The target, the mRNA interferase MazF from Sediminivirga luteola: MATEGRLAPGEIWWAWMGEPEGREQGGRRPVVVISGPTYLRTVDTLVMVAPITTTSRGWLNHTPIEGDTSVAGYAMSEQARTVSRSRLKTRAGRVSPACLAKIRRWVWDFLVE

The starting design, a 74-residue minibinder: DEEEEDKEFMKKARSSLKEIIKMLEDVKEGKAKKSDLLKKIEELLDKIKKASPSVKSRLSFALDFLEGLKGYLQ

The predicted pose of the binder on its target:
């Protein structure tokens, strides 16, 4: 069953990324939901996420995780991608609105400025 | 001035992406045709795929988003 209506922007989920479609390694890793409300309401089987890593190399577009969560690390905006909602397995909190805005800004800044 | 041309392309792509998201809701509400939305998606995909390697690399997120949305609508 899809998780429609249970997903909100900024939520952190442990996701199964074990079916690689390119350069991404598979496996279980935390991700931040970066889709906005319009997308989440209308595209009920998909979601856009940014993976979280503990091994940041100081890149400006790796945003430190801040919010109501015990998950630590950095959201990798350059690796944002669309995945099936069924890959999101266990909810692990939510980033603050300010943190989400920073993550989204880096994703969108690759499109503008 | 490749960098400035790339910036202009990126701004137009961002604007088109916003329009696509808006049209998605309009299609769901019956205010716009799915075929018009698909055409807009395909046009932007084509433009990005024909862009410079630098632009394509920076817009890989957009390519992924558009391909996923195209598949969802079909």
């Amino acid at each position: 069953m899809a998780t429609e209506g249970r997903l909100a922007p900024g939520e952190i989920w442990w996701a199964w990324m074990g079916e690689p479609e390119g350069r991404e390694q598979g496996g279980r890793r935390p991700v931040v939901v970066i889709s906005g409300p319009t997308y989440l309401r209308t595209v009920d089987t998909l979601v856009m996420v940014a993976p979280i890593t503990t091994t940041s190399r100081g890149w400006l577009n790796h945003t430190p995780i801040e919010g109501d969560t015990s998950v630590a690390g950095y959201a990798m905006s350059e690796q944002a991608r669309t995945v099936s909602r069924s890959r999101l397995k266990t909810r692990a909190g939510r980033v603050s609105p300010a943190c989400l805005a920073k993550i989204r800004r880096w994703v969108w800044d690759f499109l503008v400025e | 001035d490749e960098e400035e041309e790339d910036k202009e392309f990126m701004k137009k792509a961002r604007s088109s992406l916003k329009e696509i998201i808006k049209m998605l809701e309009d299609v769901k509400e019956g205010k716009a045709k799915k075929s018009d939305l698909l055409k807009k998606i395909e046009e932007l995909l084509d433009k990005i795929k024909k862009a410079s390697p630098s632009v394509k690399s920076r817009l890989s997120f957009a390519l992924d988003f558009l391909e996923g949305l195209k598949g969802y609508l079909q």

The site ran from MazF's Thr38 to Met48 segment, across the strand carrying Arg81 and Thr82, to a hydrophobic patch around Val107, Trp108 and Leu111. The binder covered it with helices 1 and 3. All structures and outcomes here were predicted rather than measured, and real binding may differ. Each variant was built on the best design so far, the parent; residues are the binder's unless assigned to the target.

The first variant changed Ile21 to Leu and Asp64 to Gln. Ile21 had rested on target Thr38, while Asp64 lay against target Arg81 and hydrogen-bonded to the backbone and side chain of target Thr82. Under these edits, predicted binding was worse. The binder could not be placed reliably, so contacts offered no explanation.

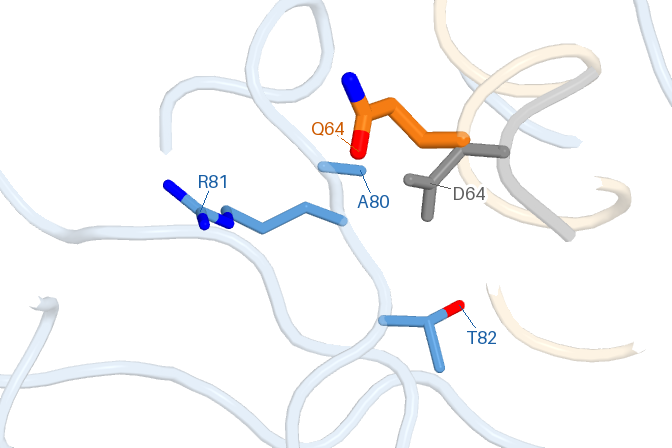
Asp64 to Gln near target Ala80, Arg81 and Thr82, with the old side chain gray, the new one orange and target residues blue. Only one of the repeated predictions is pictured each time, with dashes for its possible hydrogen bonds; the description keeps to bonds found in a majority of the models.

Next came Leu17 to Tyr and Arg58 to Met, at residues that had grazed target Leu111 and Phe110, respectively. The computed verdict was an impaired binder, with no dependable placement. Tyrosine may have been too bulky, or arginine's charge may have mattered.

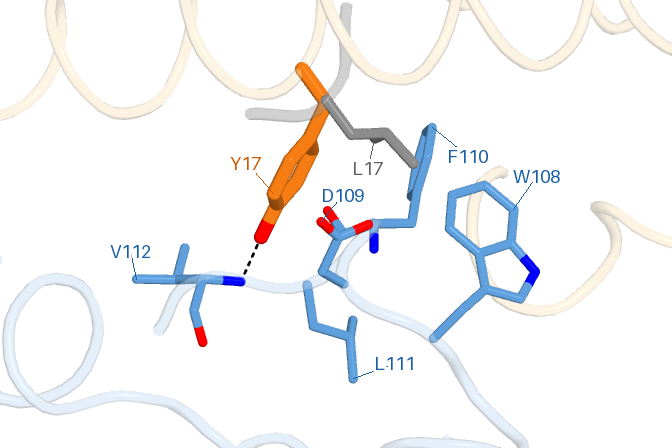
Leu17 to Tyr beside target residues Trp108 through Val112.

Lys11 to Arg was paired with Leu24 to Lys. Lys11 had no lasting partner, whereas Leu24 lay against target Thr42 and Val43. The pair rendered the binder less potent in the prediction and left its position uncertain. Putting a charge against those methyl groups was a plausible cost.

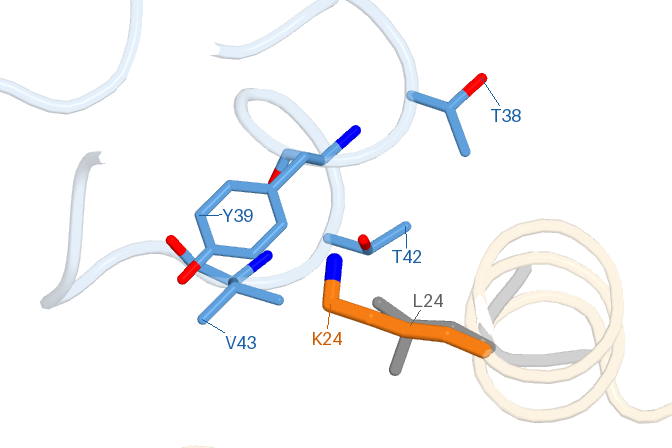
Leu24 to Lys, overlaid on the parent's pose, with target Thr38, Tyr39, Thr42 and Val43.

Helix 3 then took three edits: Asp64 to Gln, Phe65 to Gly and Gly68 to Met. Asp64 had engaged target Arg81 and Thr82, Phe65 had leaned on target Tyr39, and Gly68 had scarcely reached target Leu46. Grafting these onto the parent greatly improved its predicted grip, and all three were carried forward.

Gln64 kept the hydrogen bond to the backbone of target Thr82, a residue Gly65 only brushed, and Met68 settled against target Leu46 and Thr82. Further along, Leu69 gained contact with target Val43, and Tyr72 a hydrogen bond to the backbone of target Asp44. Moving bulk one helical turn, from 65 to 68, probably let the helix seat better, though no edit could be credited alone.

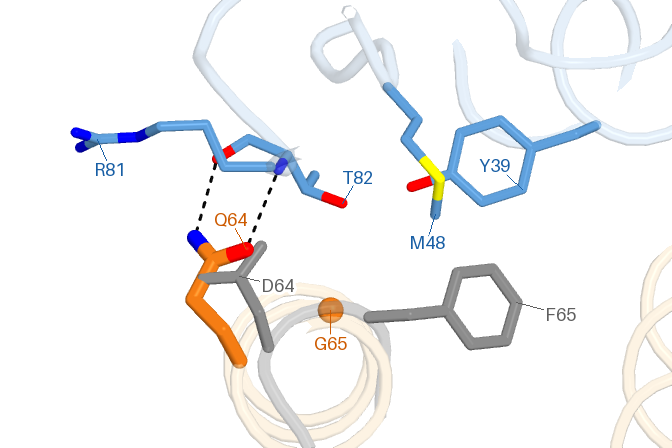
Asp64 to Gln and Phe65 to Gly, facing target Tyr39, Met48, Arg81 and Thr82.

The new parent received Glu5 to Lys, Ile21 to Leu and Glu43 to Asp. Only Ile21 had steady partners, target Thr38 and Tyr39. With these introduced, predicted affinity fell sharply. No trustworthy interface emerged to explain why, and the two edits away from the site could not be assumed harmless.

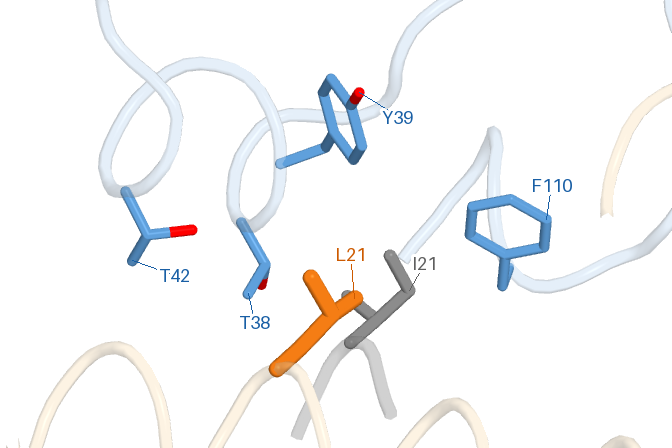
Ile21 to Leu among target Thr38, Tyr39, Thr42 and Phe110.

Lys28 to Glu and Leu69 to Val altered side chains resting on target Thr42 and Val43, respectively. Owing to these edits, the modelled complex weakened greatly and lost its defined arrangement. Glutamate may have been repelled by nearby target Asp44, and valine may have fallen short of leucine's reach.

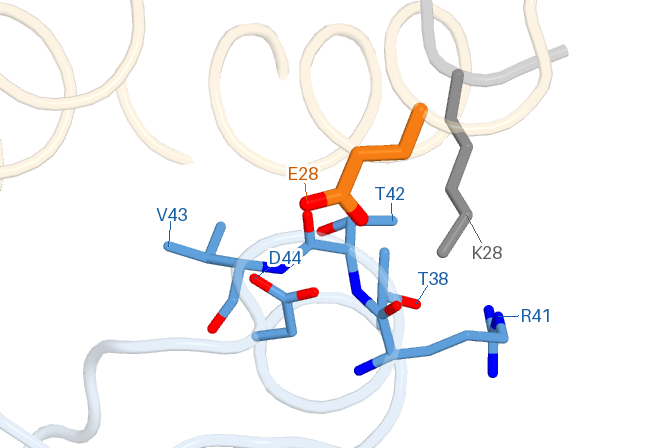
Lys28 to Glu, overlaid on the parent's pose, near target Arg41, Thr42, Val43 and Asp44.

Asp1 to Ser, at the amino terminus, came with Leu37 to Ala in helix 2. Neither residue had consistently touched MazF. Under these edits, predicted binding was better, and the variant became the parent. The new residues also stayed off the target, while Leu24 eased away from target Thr42 and Val43 and Lys28 lost its packing against that threonine. The contacts did not explain the gain; the helices may have shifted a little.

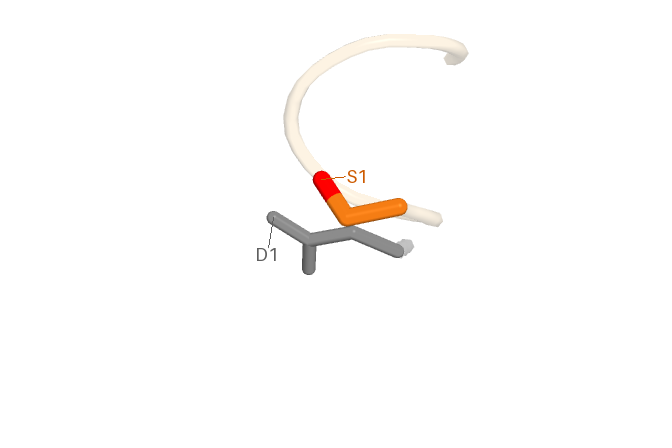
Asp1 to Ser, with no target residue close enough to draw.

The next variant combined Leu24 to Phe with Phe61 to Asn. Leu24 now only skimmed target Thr42 and Val43, but Phe61 nestled among target Ala80, Val107 and Leu111. The prediction judged this a badly impaired binder and could not settle its position. A small polar amide was probably a poor substitute for a ring in that hydrophobic hollow.

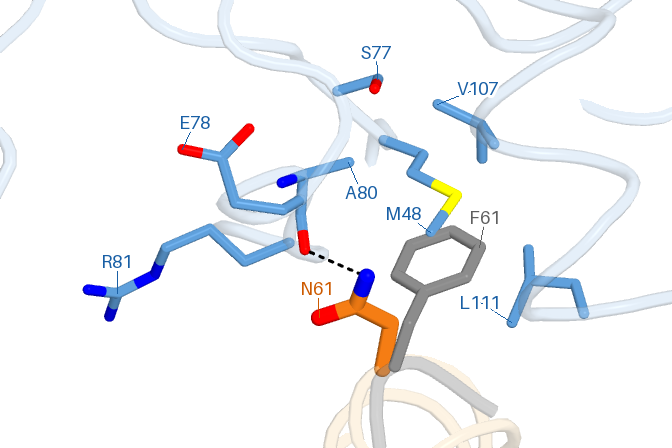
Phe61 to Asn amid target Met48, Ala80, Val107 and Leu111.

Lys28 to Pro was tried with Phe61 to Thr. Lys28 had hydrogen-bonded to the backbone of target Arg41, and Phe61 had filled the same hollow. These edits made the expected binding far weaker, with no clear docking geometry. Proline could have disturbed helix 1 while removing the bonding group, and threonine likely left the hollow underfilled.

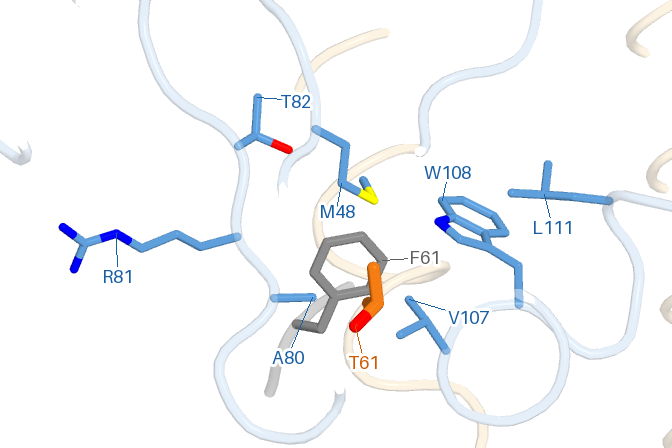
Phe61 to Thr with target Met48, Ala80, Val107 and Leu111.

Leu24 to Val and Leu69 to Tyr followed. Leu24 had lain at the fringe of target Thr42 and Val43, and Leu69 against target Tyr39 and Val43. Putting both into the parent greatly loosened its predicted grip. The new contacts were unresolved, but tyrosine may have crowded a space suited to leucine.

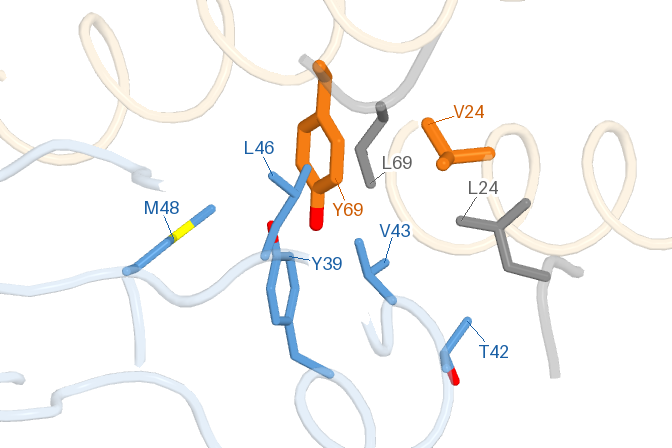
Leu69 to Tyr and Leu24 to Val around target Tyr39, Thr42, Val43 and Leu46.

Arg14 to Gln, Glu25 to Tyr and Phe61 to Met came together. Arg14 had lain along target Trp108 and hydrogen-bonded to its backbone, Glu25 had formed a salt bridge with target Arg41, and Phe61 had occupied its hollow. With the three introduced, computed affinity fell.

Gln14 kept the packing but lost the hydrogen bond, and Tyr25 gave up the salt bridge for a glancing touch on target Thr42. Met61 reached target Met48 and Ala80 but not Val107 or Leu111. Lys18 replaced Leu17 against target Trp108, while Ile21 lost target Thr38 and Tyr72 lost target Leu46. Poorer filling of the hollow seemed a likely contributor among these changes.

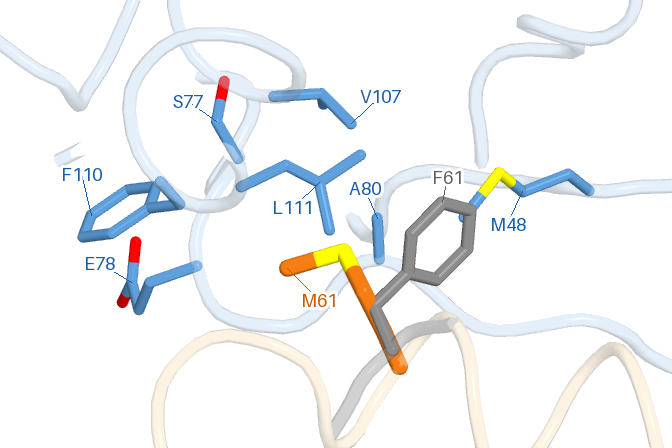
Phe61 to Met among target Met48, Ala80, Val107, Phe110 and Leu111.

Another variant joined Arg14 to Leu with Leu69 to Ile. Arg14 had held target Trp108, and Leu69 had met target Tyr39 and Val43. As a result of the pair, the modelled complex became much weaker, its geometry doubtful. Leucine could not supply arginine's hydrogen bond, and beta-branched isoleucine may have fitted helix 3 less well.

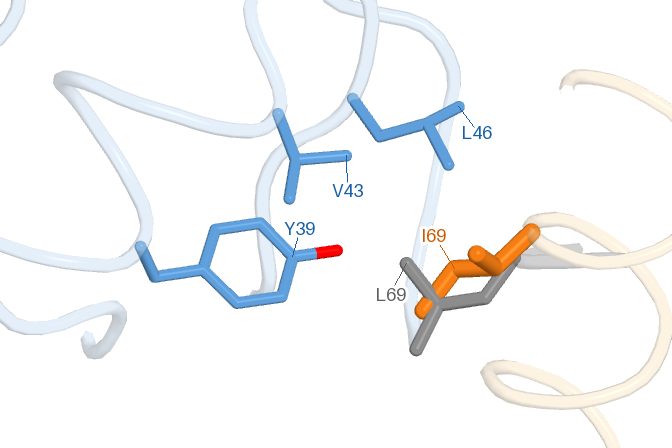
Leu69 to Ile, overlaid on the parent's pose, beside target Tyr39, Val43 and Leu46.

Phe61 to Glu was combined with Tyr72 to Phe. Phe61 had sat in the hollow, while Tyr72 had covered target Val43 and Leu46 and hydrogen-bonded to target Asp44 and the Thr42 backbone. Under these edits, expected binding was far worse, and no credible interface formed. Burying a carboxylate and deleting the tyrosine hydroxyl could each have been costly.

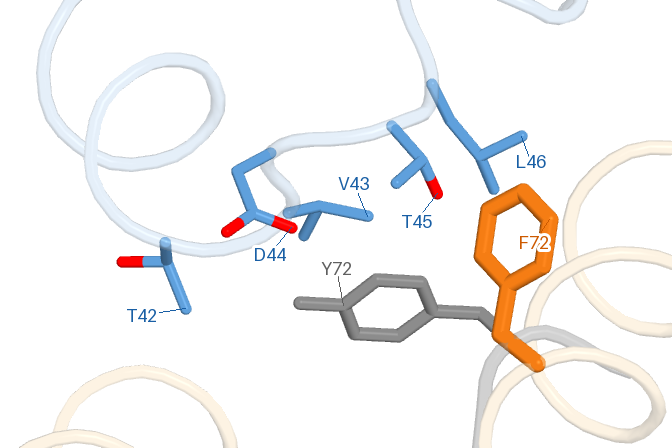
Tyr72 to Phe, overlaid on the parent's pose, along target Thr42 through Leu46.

Then came Leu24 to Glu, Glu25 to Met and Leu69 to Ile. On the target, the old residues had respectively brushed Thr42 and Val43, paired with Arg41, and pressed against Tyr39 and Val43. The computed verdict was a severely impaired binder of uncertain placement. A charge beside the nonpolar patch was one suspect, and isoleucine at 69 was again another.

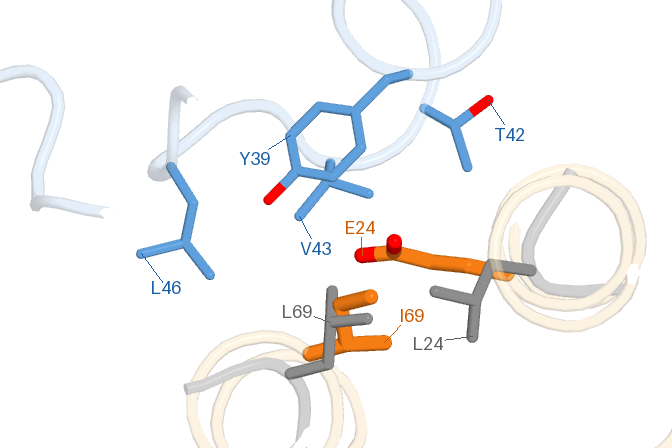
Leu69 to Ile and Leu24 to Glu, overlaid on the parent's pose, with target Tyr39, Thr42, Val43 and Leu46.

Arg58 to Tyr accompanied Phe61 to Met. Arg58 had lightly touched target Phe110, Leu111 and Val112, next to the hollow holding Phe61. The edits rendered the binder far less potent in the prediction, leaving no contacts worth interpreting. Both variants with Met61 had now fared poorly, consistent with a preference for the ring, though neither isolated it.

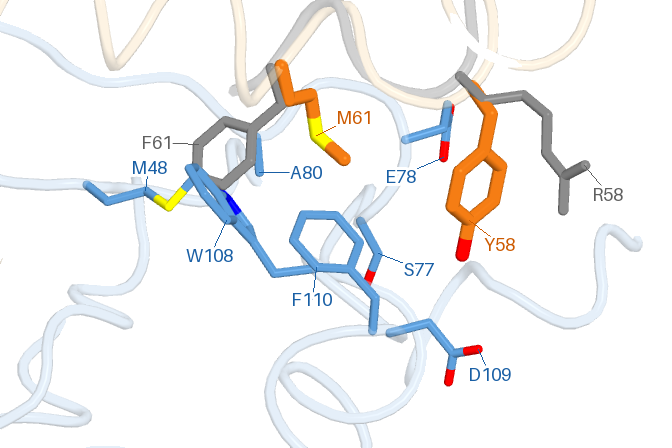
Phe61 to Met and Arg58 to Tyr near target Met48, Ala80, Asp109 and Phe110.

Leu17 to Ile, Ile21 to Phe and Met68 to Phe reshaped three hydrophobic contacts. Leu17 had met target Trp108, Ile21 target Thr38 and Tyr39, and Met68 target Leu46, Thr82 and Val83. Grafted onto the parent, they loosened its predicted grip severely. No arrangement was convincing, perhaps because rigid rings could not fit where aliphatic chains had.

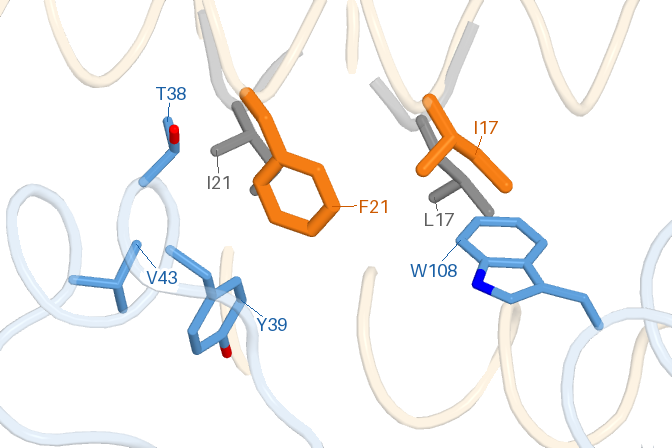
Ile21 to Phe and Leu17 to Ile with target Thr38, Tyr39, Val43 and Trp108.

Ile21 to Leu was also paired with Glu25 to Val. Ile21 had rested on target Thr38 and Tyr39, and Glu25 had made the salt bridge to target Arg41. With these introduced, predicted affinity rose, and both were kept.

Leu21 retained those partners and added target Val112 and Glu113, while Val25 lay against target Thr42. Leu17 moved from target Trp108 to Phe110, which Ala62 now touched too. Broader packing around MazF's carboxyl end apparently outweighed the salt bridge. Since Leu21 had also appeared in two poorer variants, any benefit probably depended on its company.

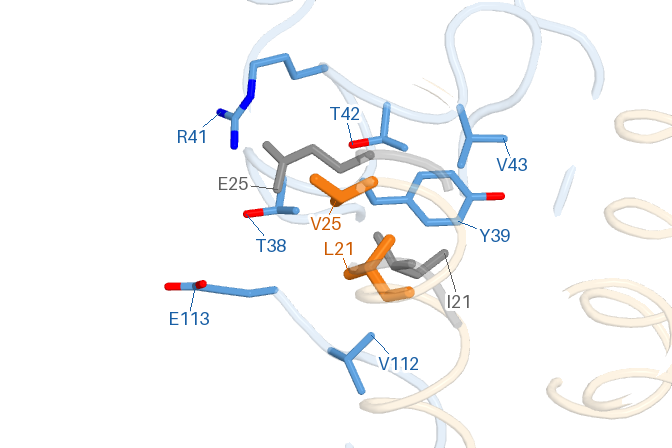
Ile21 to Leu and Glu25 to Val with target Thr38, Tyr39, Arg41, Thr42, Val112 and Glu113.

That variant was the best overall, with a confidently modelled interface and far better predicted binding than the start. It carried Ser1, Leu21, Val25, Ala37, Gln64, Gly65 and Met68.

Its sequence: SEEEEDKEFMKKARSSLKEILKMLVDVKEGKAKKSDALKKIEELLDKIKKASPSVKSRLSFALQGLEMLKGYLQ

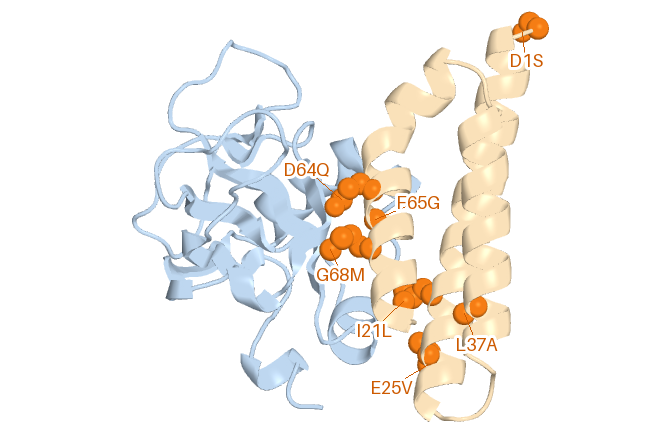
The whole final complex, with the target pale blue, the binder pale orange and side chains that differ from the start as orange spheres.

Against MazF, the predictions favored a mostly hydrophobic face secured by hydrogen bonds to the target backbone. On helix 3, that meant phenylalanine at 61 for the hollow lined by target Met48, Ala80, Val107, Phe110 and Leu111, and a hydrogen-bonding side chain at 64 for target Thr82. It also meant a tiny residue at 65 together with flexible methionine at 68, leucine at 69 against target Val43, and tyrosine at 72 bonding to target Thr42 and Asp44.

On helix 1, they favored aliphatic residues at 17, 21 and 25, facing target Phe110, Tyr39 and Thr42. Basic residues lined the interface's rim: Arg14 lay on target Trp108, and Lys28 and Arg58 formed salt bridges with target Asp44 and Asp109, respectively.

The predictions disfavored variants that replaced the ring at 61, put branching near the backbone or a ring at 69, charged position 24, dropped the hydroxyl at 72, replaced those basic residues, or added aromatics at 17, 21 or 68. Because every edit came with others, each preference remained an inference from combinations.